# Designing a minibinder against a bacterial recombinase

Target recombinase: MTLPLRFRPEVVGDLQAGADWYDARRAGLGGEFLEECQAALDGIAKLPQQGTVQPDGLRSVRVRRFPYVIHFRIESSAIVVFAILFGGRDPSAWRDRV

Starting binder, 84 residues: MEEEEEAIEELVSRNKDLFSGIYSERTKNSVAFLIYLPNGNPVIFIVKRDPKTGKPYLRALYLNASDEEAEEVIELLEEALREL

This is the structural model for those sequences.
């Protein structure tokens, strides 16, 4: 039994901003970014124990090809994704979403 | 993008047996949505304006690719946009 994915609402803006940024670099690149995000999210849903574990129990997985990181945690009833951001960002960029 | 956002929100409100947990965020030329299906699966999509035709179109940002219900929901949303 796999846990359902849940998203913090800010993730909507994360995906939109990333896709727009890459589309501005090359037509169609935002779509490729979204495909890799999709694959990473599907992987998290199938094997949520993967990824780098932080001391506070938060987890992260890198998106392929793109320097983005998906931040999530495992709760009893769901996998909560709270950020999809450029990997060089300071944790303060998503700390308030946890 | 106000007309498009209102059309989607109205469709969702009329079909609460198909949707829950709607969230939206509007920019100048787009509006993005997060909805949850009855099976609990999320769908994230954006409605944008085609710069060549001026007509709205839908782009999925996330959906479970094996979820037939998500595909049906996307088609319903696209039809609502075509009626504008």
């Amino acid at each position: 039994m796999t846990l359902p994915l849940r998203f913090r609402p800010e993730v909507v803006g994360d995906l939109q901003a990333g896709a727009d940024w890459y589309d501005a670099r090359r037509a169609g690149l935002g779509g490729e970014f979204l495909e890799e995000c999709q694959a990473a999210l599907d992987g998290i849903a199938k094997l949520p124990q993967q990824g780098t574990v932080q001391p506070d129990g938060l987890r992260s997985v890198r998106v392929r090809r793109f320097p983005y990181v998906i931040h999530f945690r495992i709760e009893s009833s769901a996998i909560v994704v709270f950020a999809i951001l450029f990997g060089g960002r300071d944790p303060s960029a998503w700390r308030d979403r946890v | 993008m106000e007309e498009e956002e209102e059309a989607i929100e109205e469709l969702v409100s009329r079909n609460k047996d198909l949707f829950s947990g709607i969230y939206s965020e509007r920019t100048k030329n787009s509006v993005a949505f997060l909805i949850y299906l009855p099976n609990g699966n999320p769908v994230i999509f954006i409605v944008k304006r085609d710069p060549k035709t001026g007509k709205p179109y839908l782009r999925a940002l996330y959906l479970n690719a094996s979820d037939e219900e998500a595909e049906e929901v996307i088609e319903l949303l696209e039809e609502a946009l075509r009626e504008l």

The target site combines a strand (L5, R6, F7) with helical surface running from P9 to D23 and from G30 to D42. The binder faces it with four strands and a loop. All structures and binding effects here are computed, not measured. Each mutant is built on the current lead, the best design so far, and compared with it. Replacements always name binder residues, and because they come in groups, none can be judged alone.

## Strands 3 and 4 and the target helices

Would G40->Q, P42->L, R59->H and L61->W compromise the binder's hold on the target?

Result: Yes, severely, by prediction. On strand 4, H59 lacks the arginine's salt bridge to target D23, while on strand 3, L42 loses target L5. The bulky W61 reaches target Q38, but the pose shifts and binder Y36 loses its hydrogen bond to the backbone of target F7.

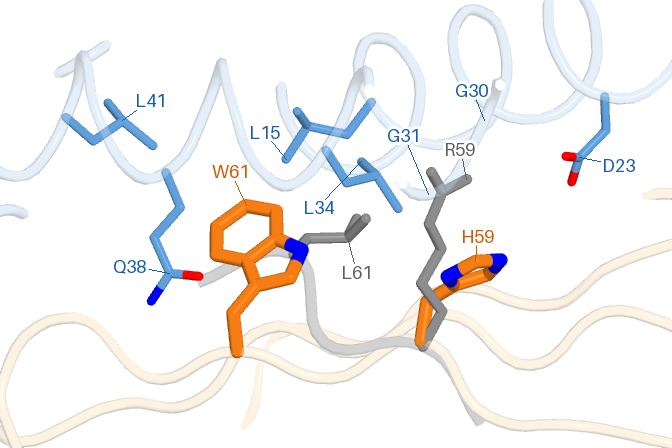
L61->W and R59->H near target L15, D23, L34 and Q38, with the old binder overlaid on the new pose (old side chains gray, new orange, target blue). Each close-up shows one of several predicted models, with close polar atoms joined by dashes; the text counts only contacts that most of the models share.

Do T27->S, R59->Y and L63->F reduce binding?

Result: No, predicted binding increases. In the loop, S27 gains a hydrogen bond to target D20. Y59 trades the salt bridge for a hydrogen bond to target D23 and lies against G30 and G31, where the absence of side chains plausibly leaves room for a ring. F63 covers target L5, F7, Q38 and L41. This mutant becomes the current lead.

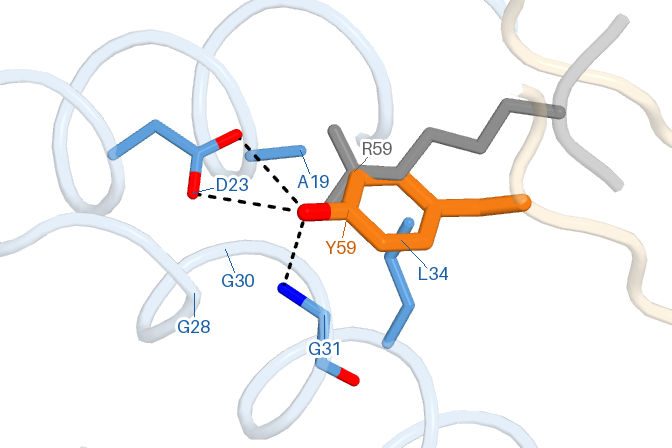
R59->Y beside target D23, G30, G31 and L34.

Would the mutant with V31->H, K48->N and Y59->W bind more weakly or more strongly than the current lead?

Result: More weakly, the prediction suggests. The short, neutral N48 gives up salt bridges to target D20 and D23. W59 still covers the target glycines but loses the tyrosine's hydrogen bonds. H31, like the valine, only grazes target Q16.

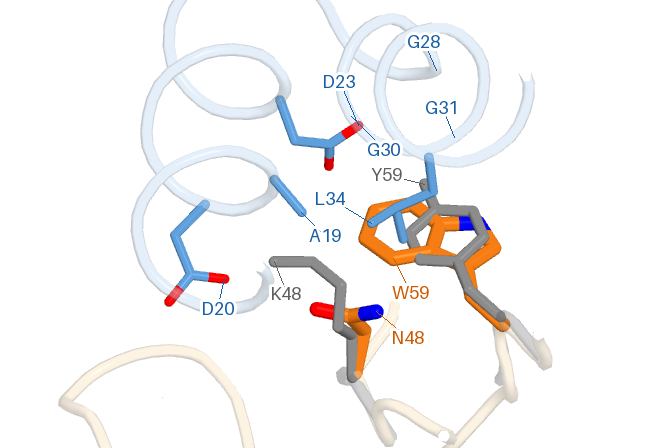
Y59->W and K48->N near target D20, D23, G30 and G31.

Are Y23->M, E25->P and F63->H harmful or helpful to the complex?

Result: Harmful, as modelled. On strand 1, M23 lets go of target P9 and V12, though P25 keeps the backbone hydrogen bond to Q16. H63 touches target L5 and A45 but leaves F7, Q38 and L41, probably a polar ring suiting this mostly oily patch poorly.

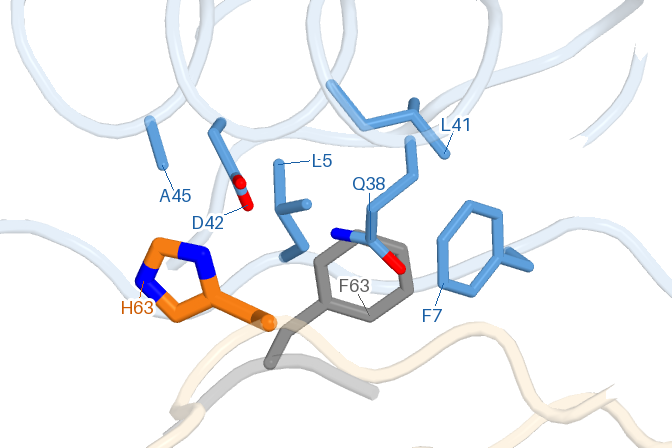
F63->H among target L5, F7, Q38, L41 and A45.

## Strands 1 to 3 and the target from L5 to D20

Would Y23->D, S27->G and Y36->L loosen the hold?

Result: Yes, a looser hold is predicted. D23 on the binder keeps target P9 but loses V12, and G27 has no hydroxyl to offer target D20. On strand 2, L36 loses both the tyrosine's contact with target R6 and its hydrogen bond to the F7 backbone.

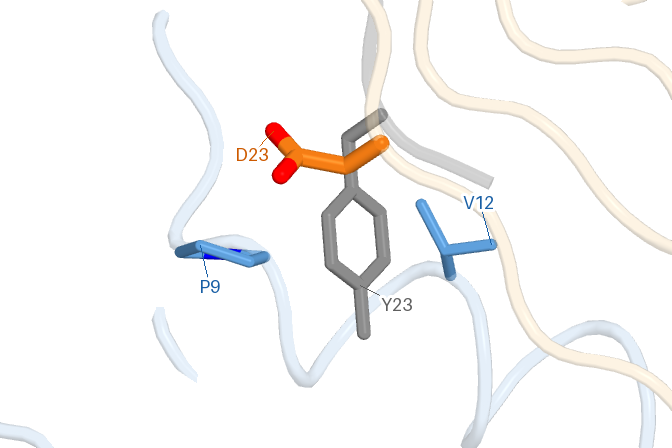
Y23->D beside target P9 and V12.

Do R26->L, L34->Q, Y36->F and P42->S reduce binding?

Result: Yes, computed binding falls. The polar Q34 and S42 largely withdraw from the ring of target F7. F36 makes no lasting contact, suggesting that the tyrosine hydroxyl anchors this position. Residue 26 stays peripheral.

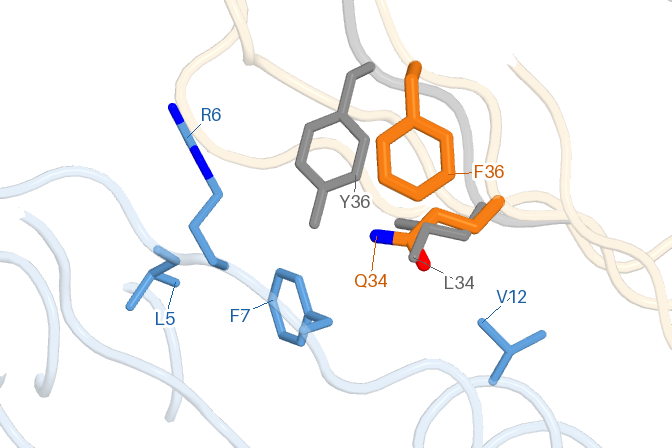
L34->Q and Y36->F near target L5, R6, F7 and V12.

Would L34->P, Y36->W and L61->K give weaker or stronger binding?

Result: Far weaker, by prediction. No reliable pose emerges, so there are no new contacts to read. Proline may disrupt strand 2, and lysine puts a charge where leucine lay against target L34 and Q38.

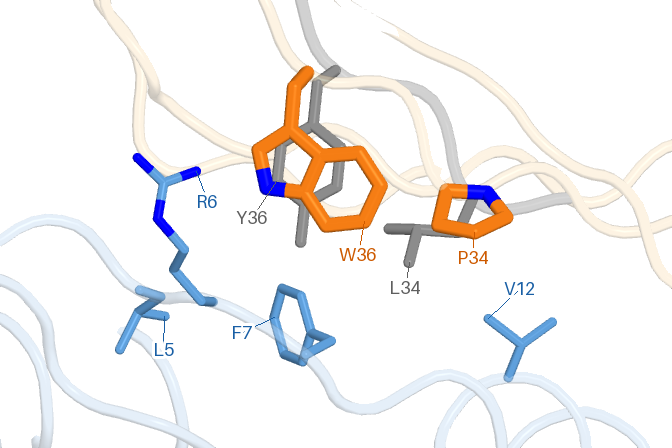
Y36->W and L34->P with target L5, R6, F7 and V12.

Do Y23->W, A32->H and I44->V harm or help the complex?

Result: They are expected to harm it. H32 adds hydrogen bonds to target Q16, and V44 keeps target F7 and L15 while adding V12. However, W23 loses target V12, binder E25 and S30 lose backbone bonds to Q16, and S27 loses target D20. The larger histidine may displace its neighbours.

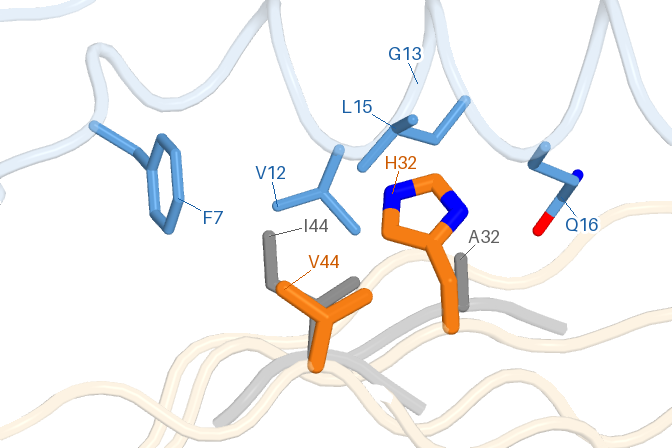
A32->H and I44->V near target F7, V12, L15 and Q16.

Would R26->K, I46->E and Y62->N compromise the hold?

Result: Yes, badly, in the prediction, which finds no dependable pose. I46 on strand 3 normally rests on target L15, Q16 and L34, where burying a glutamate could be costly. Y62 contributes a backbone hydrogen bond to target Q38, whose fate is unknown.

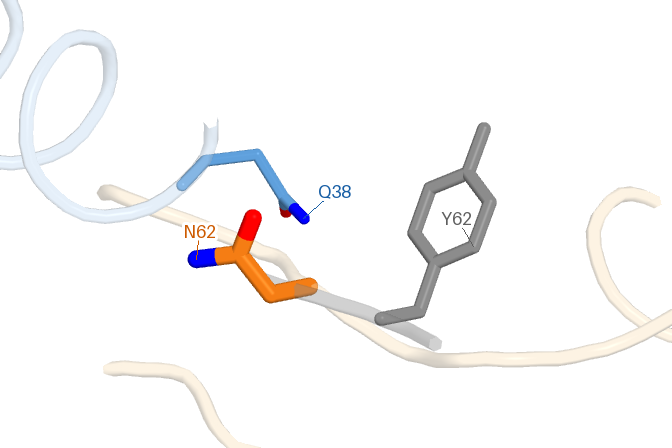
Y62->N beside target Q38, with the mutant overlaid on the earlier pose.

Do E25->I, A32->E and I44->Y reduce binding?

Result: Yes, predicted binding drops sharply, again without a settled pose. A32 sits against target Q16 and I44 against target F7 and L15, so larger side chains may crowd both places.

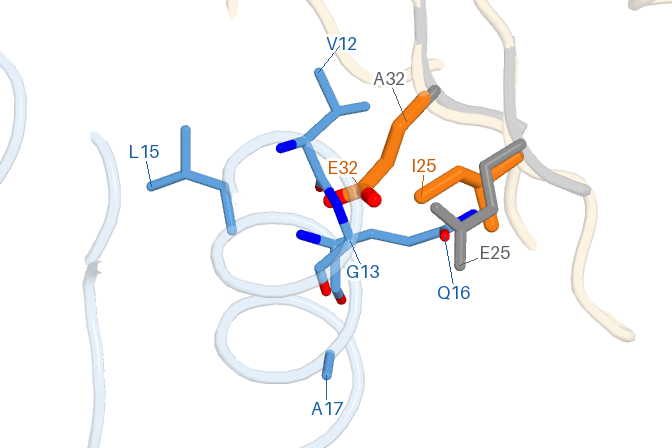
E25->I and A32->E near target V12, G13 and Q16, with the mutant overlaid on the earlier pose.

Would E25->Y, Y36->M and P42->Y make a weaker or stronger binder?

Result: Weaker, according to the model. Y25 reaches target P9 and V12, but binder Y23 loses those same residues, so the rings appear to compete. Y42 exchanges target L5 for R6, and M36 loses the bond to the target F7 backbone.

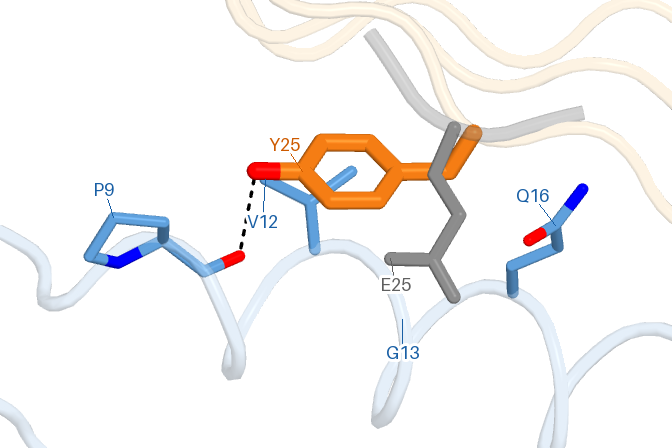
E25->Y near target P9, V12, G13 and Q16.

Are Y23->R, Y36->F and Y62->E harmful or helpful?

Result: Harmful, by prediction. R23 keeps target P9 but not V12, F36 again disengages, and binder L34 slips off target F7. E62 preserves the bond to target Q38, which uses the binder's backbone.

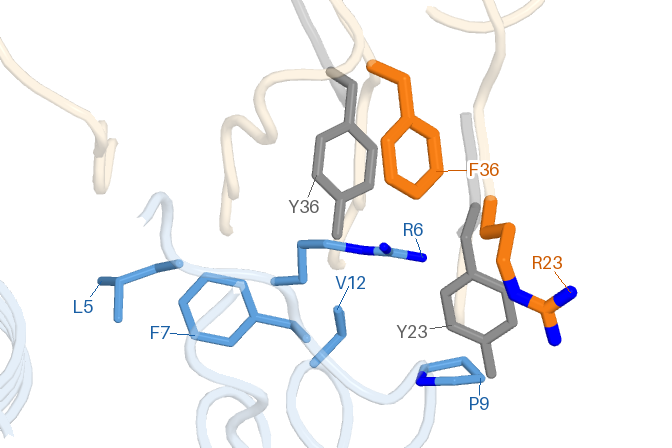
Y23->R and Y36->F near target R6, F7, P9 and V12.

## The loop, strand 4 and the target aspartates

Would F33->A, Y59->R and E78->K compromise the hold?

Result: Unlikely; the hold is predicted to tighten. R59 restores the salt bridge to target D23 and touches G31 and L34, though it leaves G30. Residue 33 only brushes target V12, and residue 78, on a binder helix, makes no steady contact, so the contacts do not clearly explain the gain. This mutant becomes the current lead.

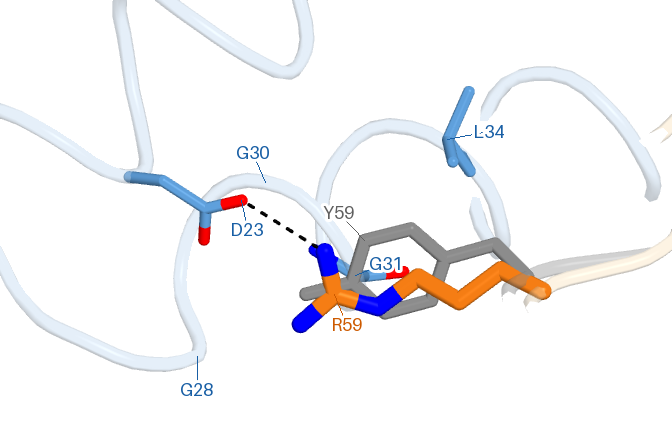
Y59->R beside target D23, G30, G31 and L34.

Do F19->V, S27->T, A33->F and K78->E reduce binding?

Result: Yes, computed binding falls steeply. T27 rests on target Q16 instead of bonding to D20, and binder R59 loses its salt bridge to target D23. The other replacements, two of them reversals, make little or no target contact, so any effect is probably indirect.

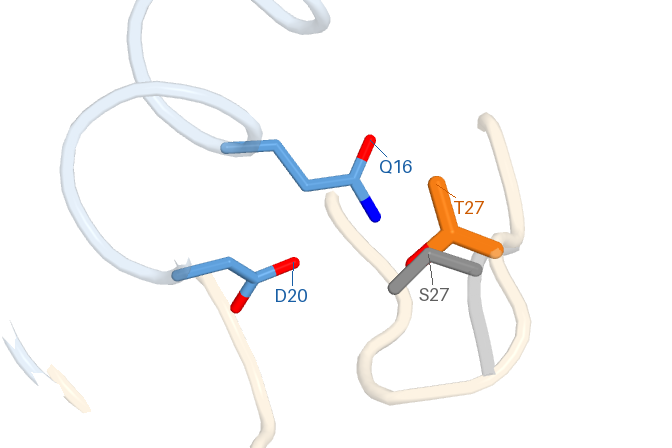
S27->T near target Q16 and D20.

Would E25->Q, N29->E, R59->Y and Y62->F weaken or strengthen binding?

Result: Strengthen it, the prediction suggests. Q25 bonds to target Q16 through both backbone and side-chain contacts, where the glutamate only skimmed it. Y59 again covers target G30 and G31 and hydrogen-bonds to D23, while F62 keeps the backbone bond to target Q38. The gain comes despite E29 lying near the like-charged target D20. This mutant becomes the current lead.

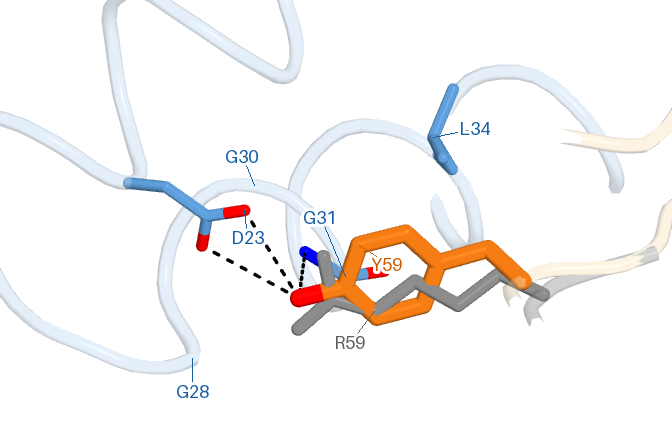
R59->Y near target D23, G30, G31 and L34.

Are S27->H, K48->N, Y59->R and F63->Y harmful or helpful?

Result: Very harmful, as modelled. H27 loses the bond to target D20, and N48 loses both salt bridges. R59 pairs with target D20 and D23 but leaves G30, G31 and L34. Y63 abandons target L5, F7 and L41, perhaps because its hydroxyl is awkward to bury there.

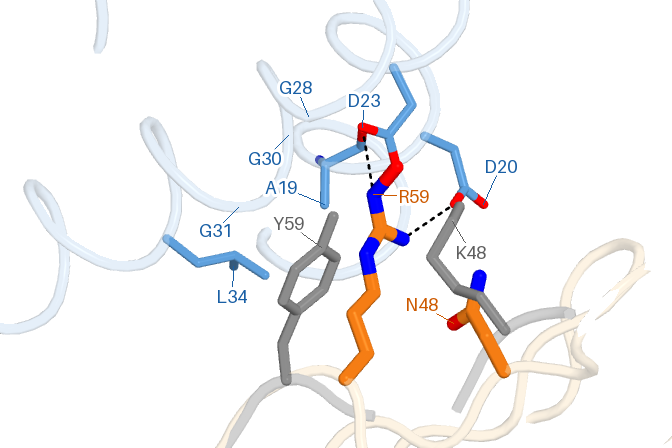
Y59->R and K48->N near target A19, D20, D23 and L34.

## The whole interface

The best design overall is predicted to bind far better than the start. It carries E25->Q, T27->S, N29->E, F33->A, R59->Y, Y62->F, L63->F and E78->K.

Its sequence: MEEEEEAIEELVSRNKDLFSGIYSQRSKESVAALIYLPNGNPVIFIVKRDPKTGKPYLYALFFNASDEEAEEVIELLKEALREL

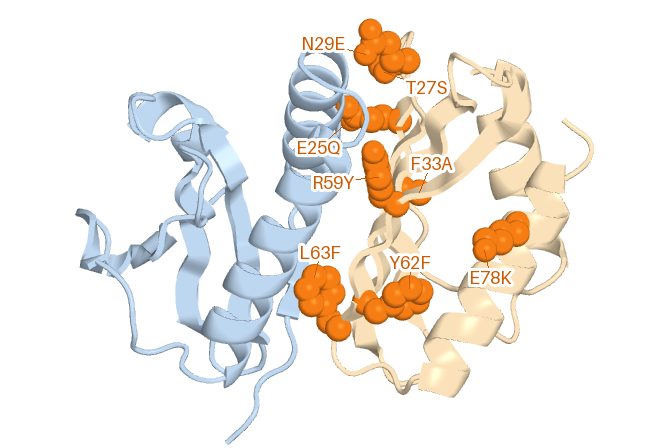
The whole final complex, with the target pale blue, the binder pale orange and changed side chains as orange spheres.

The predictions favor a hydrophobic centre of binder L34, P42, I44, I46, L61 and F63, covering target L5, F7, V12, L15, L34 and L41. Two binder tyrosines flank it: Y23 on target P9 and V12, and Y36 bonded to the target F7 backbone.

At the polar edge, they favor binder Q25, S30 and a small A32 around target Q16, S27 for target D20, and K48 for both D20 and D23. Position 59 needs to reach target D23, and both tyrosine and arginine appear in improved designs. Position 62 holds target Q38 through its backbone.

The changes to avoid, each seen only alongside others, are polar, charged or much bulkier residues in the centre, loss of Y23, Y36, S27 or K48, and enlargement of A32.